# Designing a minibinder for a Pseudomonas DUF4402 domain-containing protein

Target sequence: MEAVPVGNHFVSIYPIPAGITTIVDPAKNTHGVTLRTGYIAPSNGAVDLYCGQVAPTIPGDRTVPIIFSGNGNSAAGSHSEVVLPYPLFVPAGKGLWLGTSVPASTPRPAGIALTWDFLG

Starting binder: GESVDLLNAFLQPDKDDPNVRSFKFLFRDLDGRERAVFGRVRLDDSDEPLIIKARDDGRDLRFEYDPRTNTVRAV

This is the structural model for those sequences.
Amino acid sequence: MEAVPVGNHFVSIYPIPAGITTIVDPAKNTHGVTLRTGYIAPSNGAVDLYCGQVAPTIPGDRTVPIIFSGNGNSAAGSHSEVVLPYPLFVPAGKGLWLGTSVPASTPRPAGIALTWDFLG
Amino acid sequence: GESVDLLNAFLQPDKDDPNVRSFKFLFRDLDGRERAVFGRVRLDDSDEPLIIKARDDGRDLRFEYDPRTNTVRAV
Repeated sequence: MEAVPVGNHFVSIYPIPAGITTIVDPAKNTHGVTLRTGYIAPSNGAVDLYCGQVAPTIPGDRTVPIIFSGNGNSAAGSHSEVVLPYPLFVPAGKGLWLGTSVPASTPRPAGIALTWDFLG
Repeated sequence: GESVDLLNAFLQPDKDDPNVRSFKFLFRDLDGRERAVFGRVRLDDSDEPLIIKARDDGRDLRFEYDPRTNTVRAV
């Protein structure tokens, strides 16, 4: 069976706060980042992972590319996780941000976990 | 025999004990269903692969964590 590489840097956020959360600061990404593994457990809306030179201003900001996303209608009791299908590359000088409009106070809030490595 | 198809893996330091990892492994079982197992495992000081045992739907599962490469595979 193929081995799955796991990143040495990690975050696990539950509940995800509404708004924008910084995952990788572009200033700390001097040589590139490989996003190794991850999943999104969405709630009643989208959870987006943005990659760009500057952070999105609000969830849904169309000026910052989205590289990974989960969207759901948090149907109770159903598995709605979206799994990162393969590693993703974040070029040097770019950051990663998490965005959702779903409030953390919702009964079944969104969650995310990511692992990554800095190159070089 | 056959092992499950590992789709994604997490190991992260336990908040209370840095020698323990909290894990989540997402896999496709032998019936084709996507499932997850959660647990905790204590790392040792060796660089040798560690067998992580879990149980799902009445079945015993085994995963191998290789600390030299920071990789997980179903076995």

Every structure and outcome here is computed, and none has been measured.

## 1. Position 36

Problem: Is the binder predicted to attach better after changing Ala36 to Arg?

Solution: Yes, it is predicted to attach better, and this mutant becomes the baseline. Ala36, on the binder's third strand, has no lasting target contact. The long, positive arginine reaches target Glu81 and forms a salt bridge, which probably explains the gain.

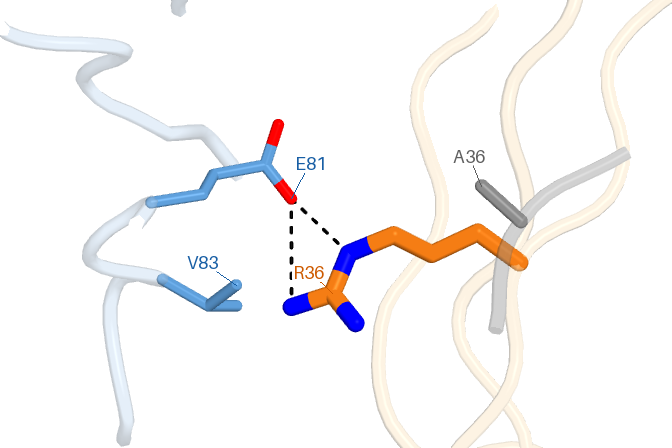
Ala36 to Arg near target Glu81 and Val83, with the old side chain gray, the new one orange and target residues blue. The close-ups each come from a single predicted structure, whose polar contacts are dashed; the text follows the consensus of the predictions, so the two can differ.

## 2. Positions 10 and 12

Problem: How would Phe10 to His with Gln12 to Glu change engagement with the target?

Solution: Predicted engagement strengthens, and both replacements are kept. On the binder's first strand, His10 retains phenylalanine's contacts with target Ala113 and Thr115 but loses Leu114. Glu12 still rests against target Phe10, without glutamine's hydrogen bond to target Ser12. Binder Asn8 gains a hydrogen bond to the target's Gly38 backbone, but these mixed changes do not clearly explain the improvement.

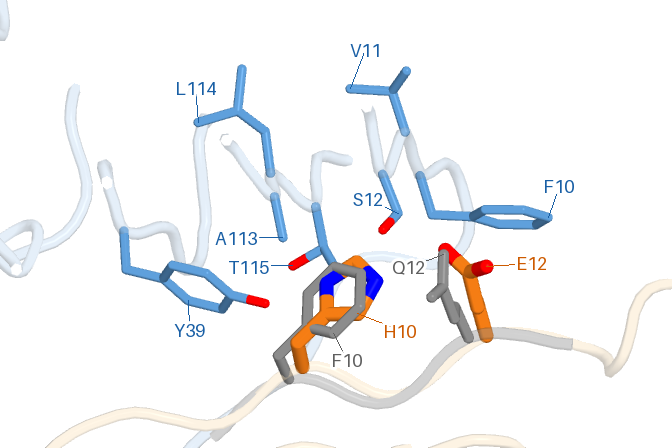
Phe10 to His and Gln12 to Glu beside target Phe10, Ser12, Ala113, Leu114 and Thr115.

## 3. Positions 10 and 73

Problem: Does the mutant with His10 to Ser and Arg73 to Leu gain or lose affinity?

Solution: It loses much of its predicted affinity, so the baseline stays. No reliable bound structure emerges. Serine may be too small to cover target Ala113 and Thr115, while leucine changes the sixth-strand side chain lying against target Ala3. Either could be responsible.

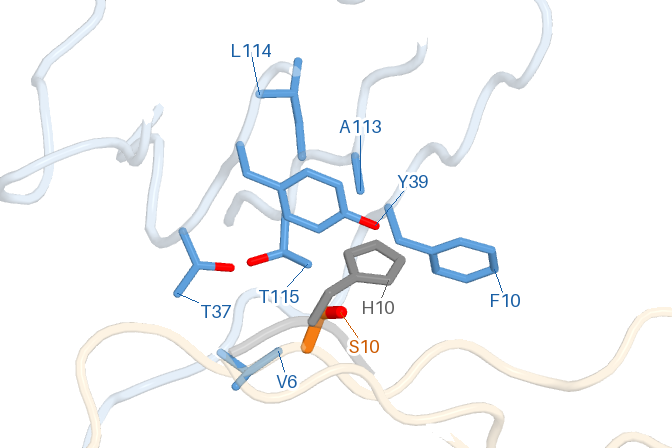
His10 to Ser, overlaid on the baseline's pose, near target Ala113, Leu114 and Thr115.

## 4. Positions 11 and 12

Problem: What happens to binding with Leu11 to Phe and Glu12 to Tyr?

Solution: Predicted binding gets far weaker, and both are discarded. The mutant cannot be placed confidently on the target. In the baseline, Leu11 grazes target Val6 and Thr115, and Glu12 meets target Phe10. Two adjacent aromatic rings may crowd this stretch of the binder's first strand.

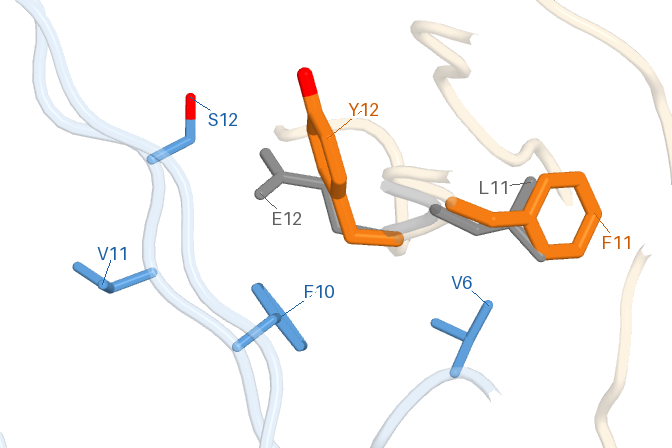
Leu11 to Phe and Glu12 to Tyr, overlaid on the baseline's pose, near target Val6, Phe10 and Ser12.

## 5. Positions 71 and 73

Problem: With budget only for improvements, does Thr71 to Ala with Arg73 to Lys qualify?

Solution: It does not; predicted binding falls sharply, leaving no dependable pose. Binder Thr71 sits against target Val4 and Pro5, and Arg73 against target Ala3. Lysine preserves the charge, whereas alanine removes a branched side chain that suits an extended strand. Losing threonine is a plausible cause, though it is not tested alone.

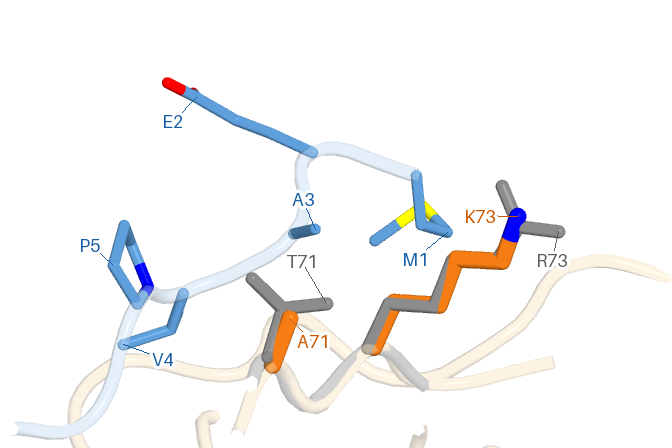
Thr71 to Ala and Arg73 to Lys, overlaid on the baseline's pose, near target Ala3, Val4 and Pro5.

## 6. Positions 11 and 71

Problem: Does the binder attach better after Leu11 to Glu and Thr71 to Asp?

Solution: No, it is predicted to attach far less well, and the baseline stands. Its placement becomes uncertain. Both replacements bring negative charge to largely nonpolar surroundings: target Val6 and Thr115 for position 11, and target Val4 and Pro5 for position 71. Shedding water there without a charged partner is probably costly.

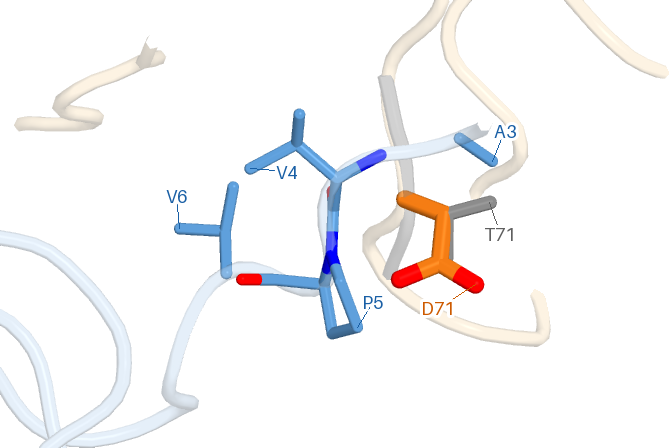
Thr71 to Asp, overlaid on the baseline's pose, near target Val4 and Pro5.

## 7. Positions 13 and 70

Problem: How would Pro13 to Asp with Asn70 to Arg change engagement?

Solution: Predicted engagement weakens greatly, and neither is kept. Asp13 touches target Phe10 as proline does, but binder Glu12 loses that contact. Arg70 keeps the backbone pairing with target Val6 and gains a salt bridge to target Asp117, yet gives up asparagine's other hydrogen bonds to target Val6, Gly7 and Asn8. Losing that network, or proline's rigidity, may outweigh the new charge pair.

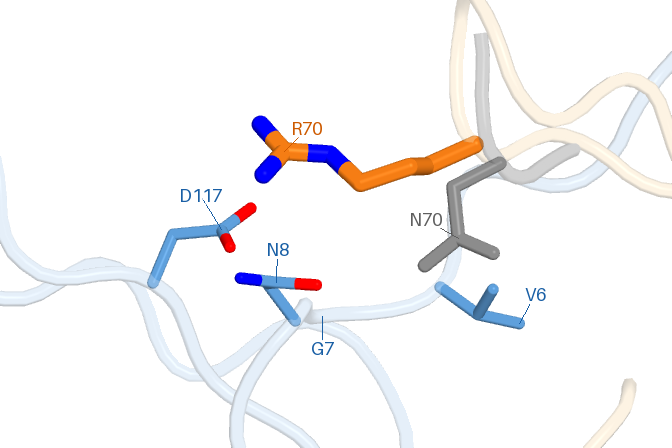
Asn70 to Arg among target Val6, Gly7, Asn8 and Asp117.

## 8. Positions 24 and 34

Problem: Does the mutant with Lys24 to Leu and Glu34 to Gln gain or lose affinity?

Solution: It gains predicted affinity and becomes the baseline. On the binder's second strand, Leu24 keeps the contact with target Tyr39 but gives up lysine's salt bridge to target Glu81. Gln34 brushes target Glu81 and Val83, where glutamate has no steady contact. Leucine may suit the aromatic ring, and glutamine may relieve repulsion from Glu81; their contributions cannot be separated.

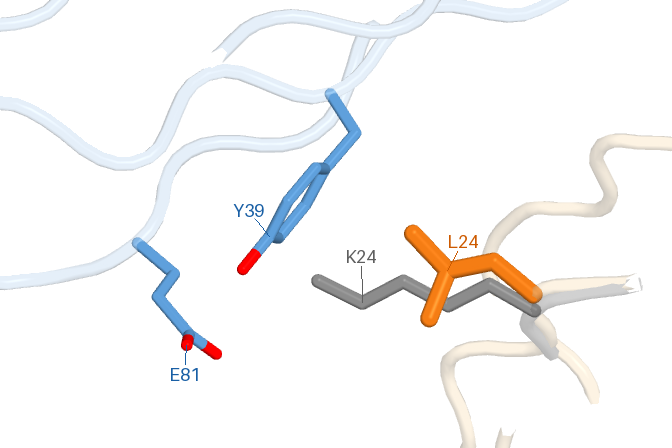
Lys24 to Leu beside target Tyr39 and Glu81.

## 9. Positions 26 and 30

Problem: What happens to binding with Leu26 to Val and Leu30 to Ala?

Solution: Predicted binding improves, and both carry forward. Val26 touches target Tyr39 and Val83 as leucine does, while loop position 30 stays off the interface. Binder Arg36 now lies against target Tyr39 and hydrogen-bonds to it, and binder Ala9 reaches target Val4. The smaller, strand-favoring valine may let its neighbors settle closer, although Ala30 could also contribute.

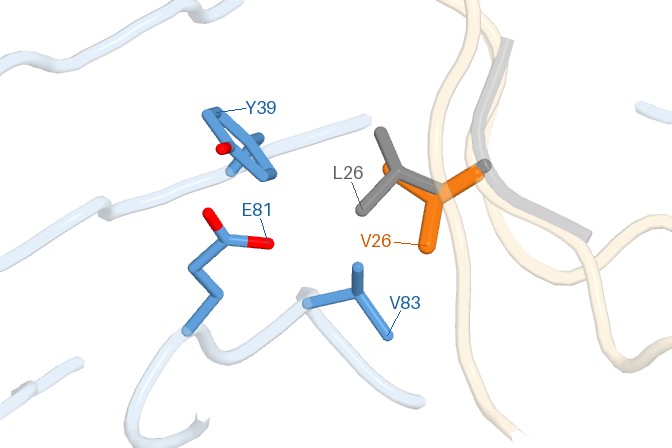
Leu26 to Val near target Tyr39, Glu81 and Val83.

## 10. Positions 1 and 22

Problem: If only improvements earn a place, does Gly1 to His with Ser22 to Leu qualify?

Solution: It does not; predicted binding goes down. Neither position holds a target contact before or after, so the effect looks indirect. Binder His10 loses a contact it had regained with target Leu114, and Asn70 loses its hydrogen bond to target Gly7, although Arg73 gains one to the target's Met1 backbone.

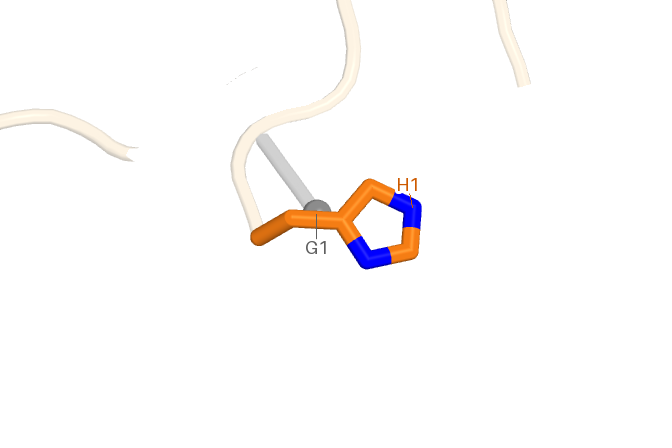
Gly1 to His, with no target residue close enough to draw.

## 11. Positions 12 and 72

Problem: Does the binder attach better after Glu12 to Ile and Val72 to Ile?

Solution: No, predicted attachment is far poorer, with no trustworthy pose, and both are dropped. Baseline Glu12 now hydrogen-bonds to target Ser12, which isoleucine's side chain cannot do. Binder Val72 pairs with target Val4 through its backbone, so isoleucine could keep that bond, but its extra bulk might disturb the strand.

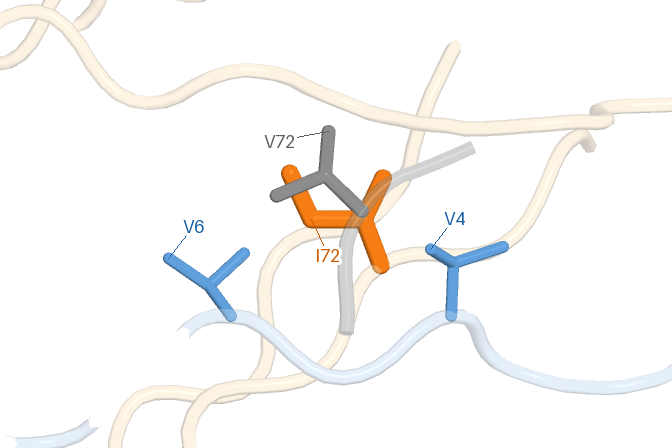
Val72 to Ile near target Val4 and Val6.

## 12. Position 1

Problem: How would Gly1 to His alone change engagement?

Solution: Predicted engagement is essentially unchanged, so the baseline remains. Neither residue makes steady contact from this end of the binder. This suggests that the loss in mutant 10 comes from Ser22 to Leu, alone or in combination.

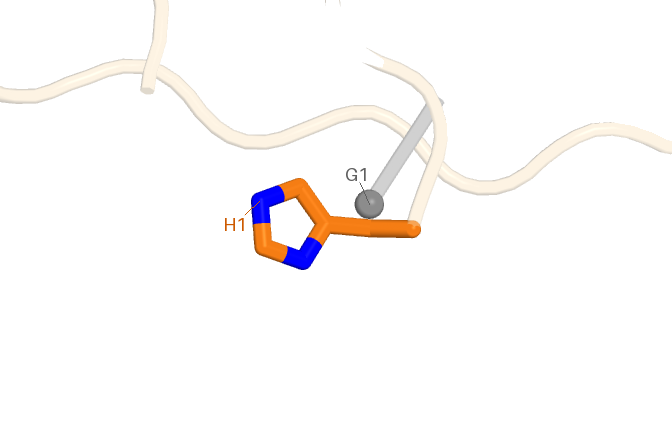
Gly1 to His, with no target residue within drawing range.

## 13. Positions 12 and 70

Problem: Does the mutant with Glu12 to Gln and Asn70 to Arg gain or lose affinity?

Solution: It loses heavily in predicted affinity and is set aside. No convincing complex forms. The starting binder accommodates Gln12 against target Phe10, whereas Arg70 also appears in the much weaker mutant 7. Suspicion therefore falls on losing Asn70's hydrogen bonds to target Val6, Gly7 and Asn8.

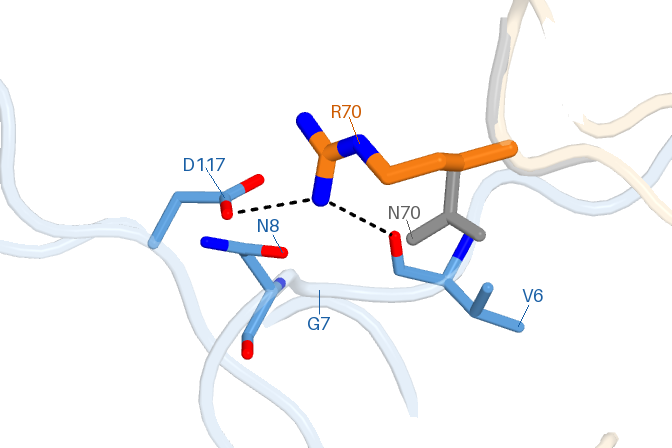
Asn70 to Arg near target Val6, Gly7, Asn8 and Asp117.

## 14. Positions 69 and 75

Problem: What happens to binding with Thr69 to Ala and Val75 to Gln?

Solution: Predicted binding is roughly unchanged, and neither is adopted. These loop positions flank the binder's sixth strand without holding any target contact, old or new, which probably explains their tolerance.

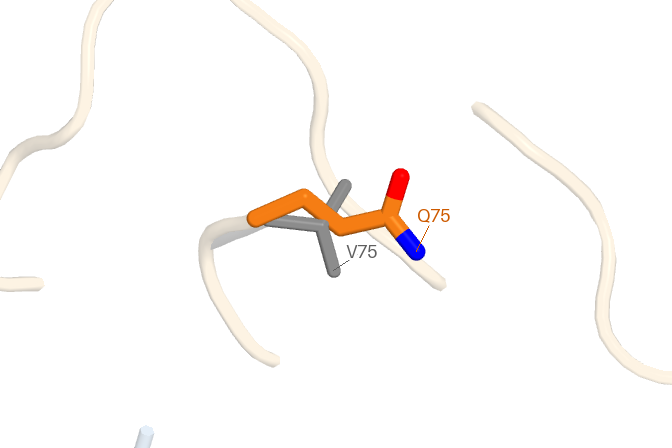
Val75 to Gln, with no target residue near enough to show.

## 15. Positions 3 and 47

Problem: On a budget reserved for gains, does Ser3 to Arg with Asp47 to Gly qualify?

Solution: It does not; predicted binding is flat. Arg3 only skims target Met1, as serine does, and loop position 47 stays off the interface. The added positive charge finds no target partner.

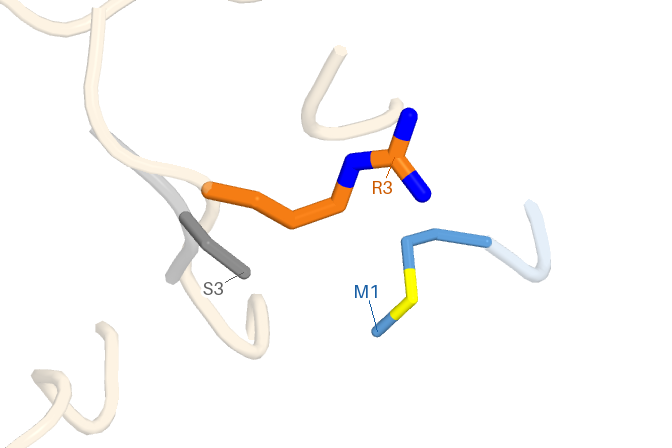
Ser3 to Arg beside target Met1.

## 16. Positions 6 and 12

Problem: Does the binder attach better after Leu6 to Glu and Glu12 to Arg?

Solution: No, it is predicted to attach much less well, and its position becomes unresolved. Glutamate puts a charge where binder Leu6 covers nonpolar target Val4. Arginine adds length and reverses the charge beside target Phe10 and Ser12. Either could disrupt the first strand's fit.

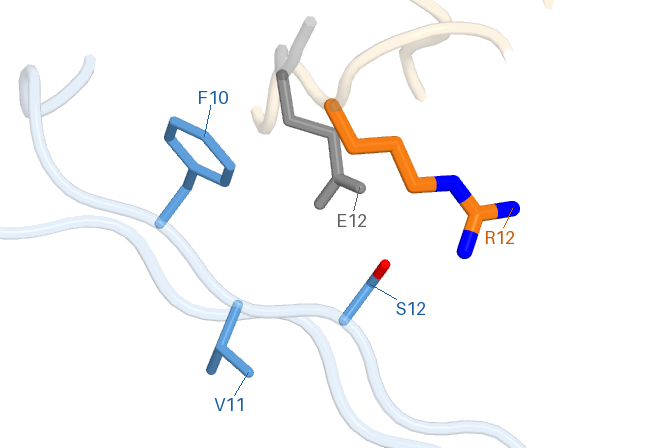
Glu12 to Arg, overlaid on the baseline's pose, near target Phe10, Val11 and Ser12.

## The resulting design

Mutant 9 is the best overall, with a confidently modelled interface and far better predicted binding than the start. It carries His10, Glu12, Leu24, Val26, Ala30, Gln34 and Arg36.

Final sequence: GESVDLLNAHLEPDKDDPNVRSFLFVFRDADGRQRRVFGRVRLDDSDEPLIIKARDDGRDLRFEYDPRTNTVRAV

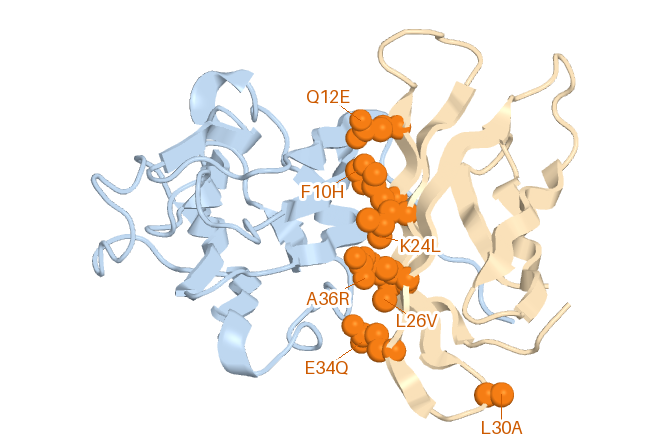
The whole final complex, with the target pale blue, the binder pale orange and side chains that differ from the start as orange spheres.

## What this target wants

The predictions favor backbone pairing of binder positions 70 and 72 with target Val6 and Val4, supported by Asn70's compact hydrogen-bonding side chain and a branched Thr71 against target Val4 and Pro5.

Along the first strand, they favor nonpolar Leu6 against target Val4, Asn8 and Ala9 hydrogen-bonding to target Gly38 and Thr37, a ring at position 10 over target Ala113 to Thr115, and a medium-sized polar residue at position 12, followed by proline, beside target Phe10.

Around target Tyr39, Glu81 and Val83, they favor modest hydrophobic side chains at binder positions 24 and 26, neutral Gln34 and positive Arg36. Only arginine's benefit is shown in isolation.

The paired replacements suggest avoiding acids at binder positions 6, 11 and 71, arginine at 70, bulky or hydrophobic residues at 12, leucine at 22, and shrinking 10 or 71. Changes tried at the binder's termini bring no predicted gain.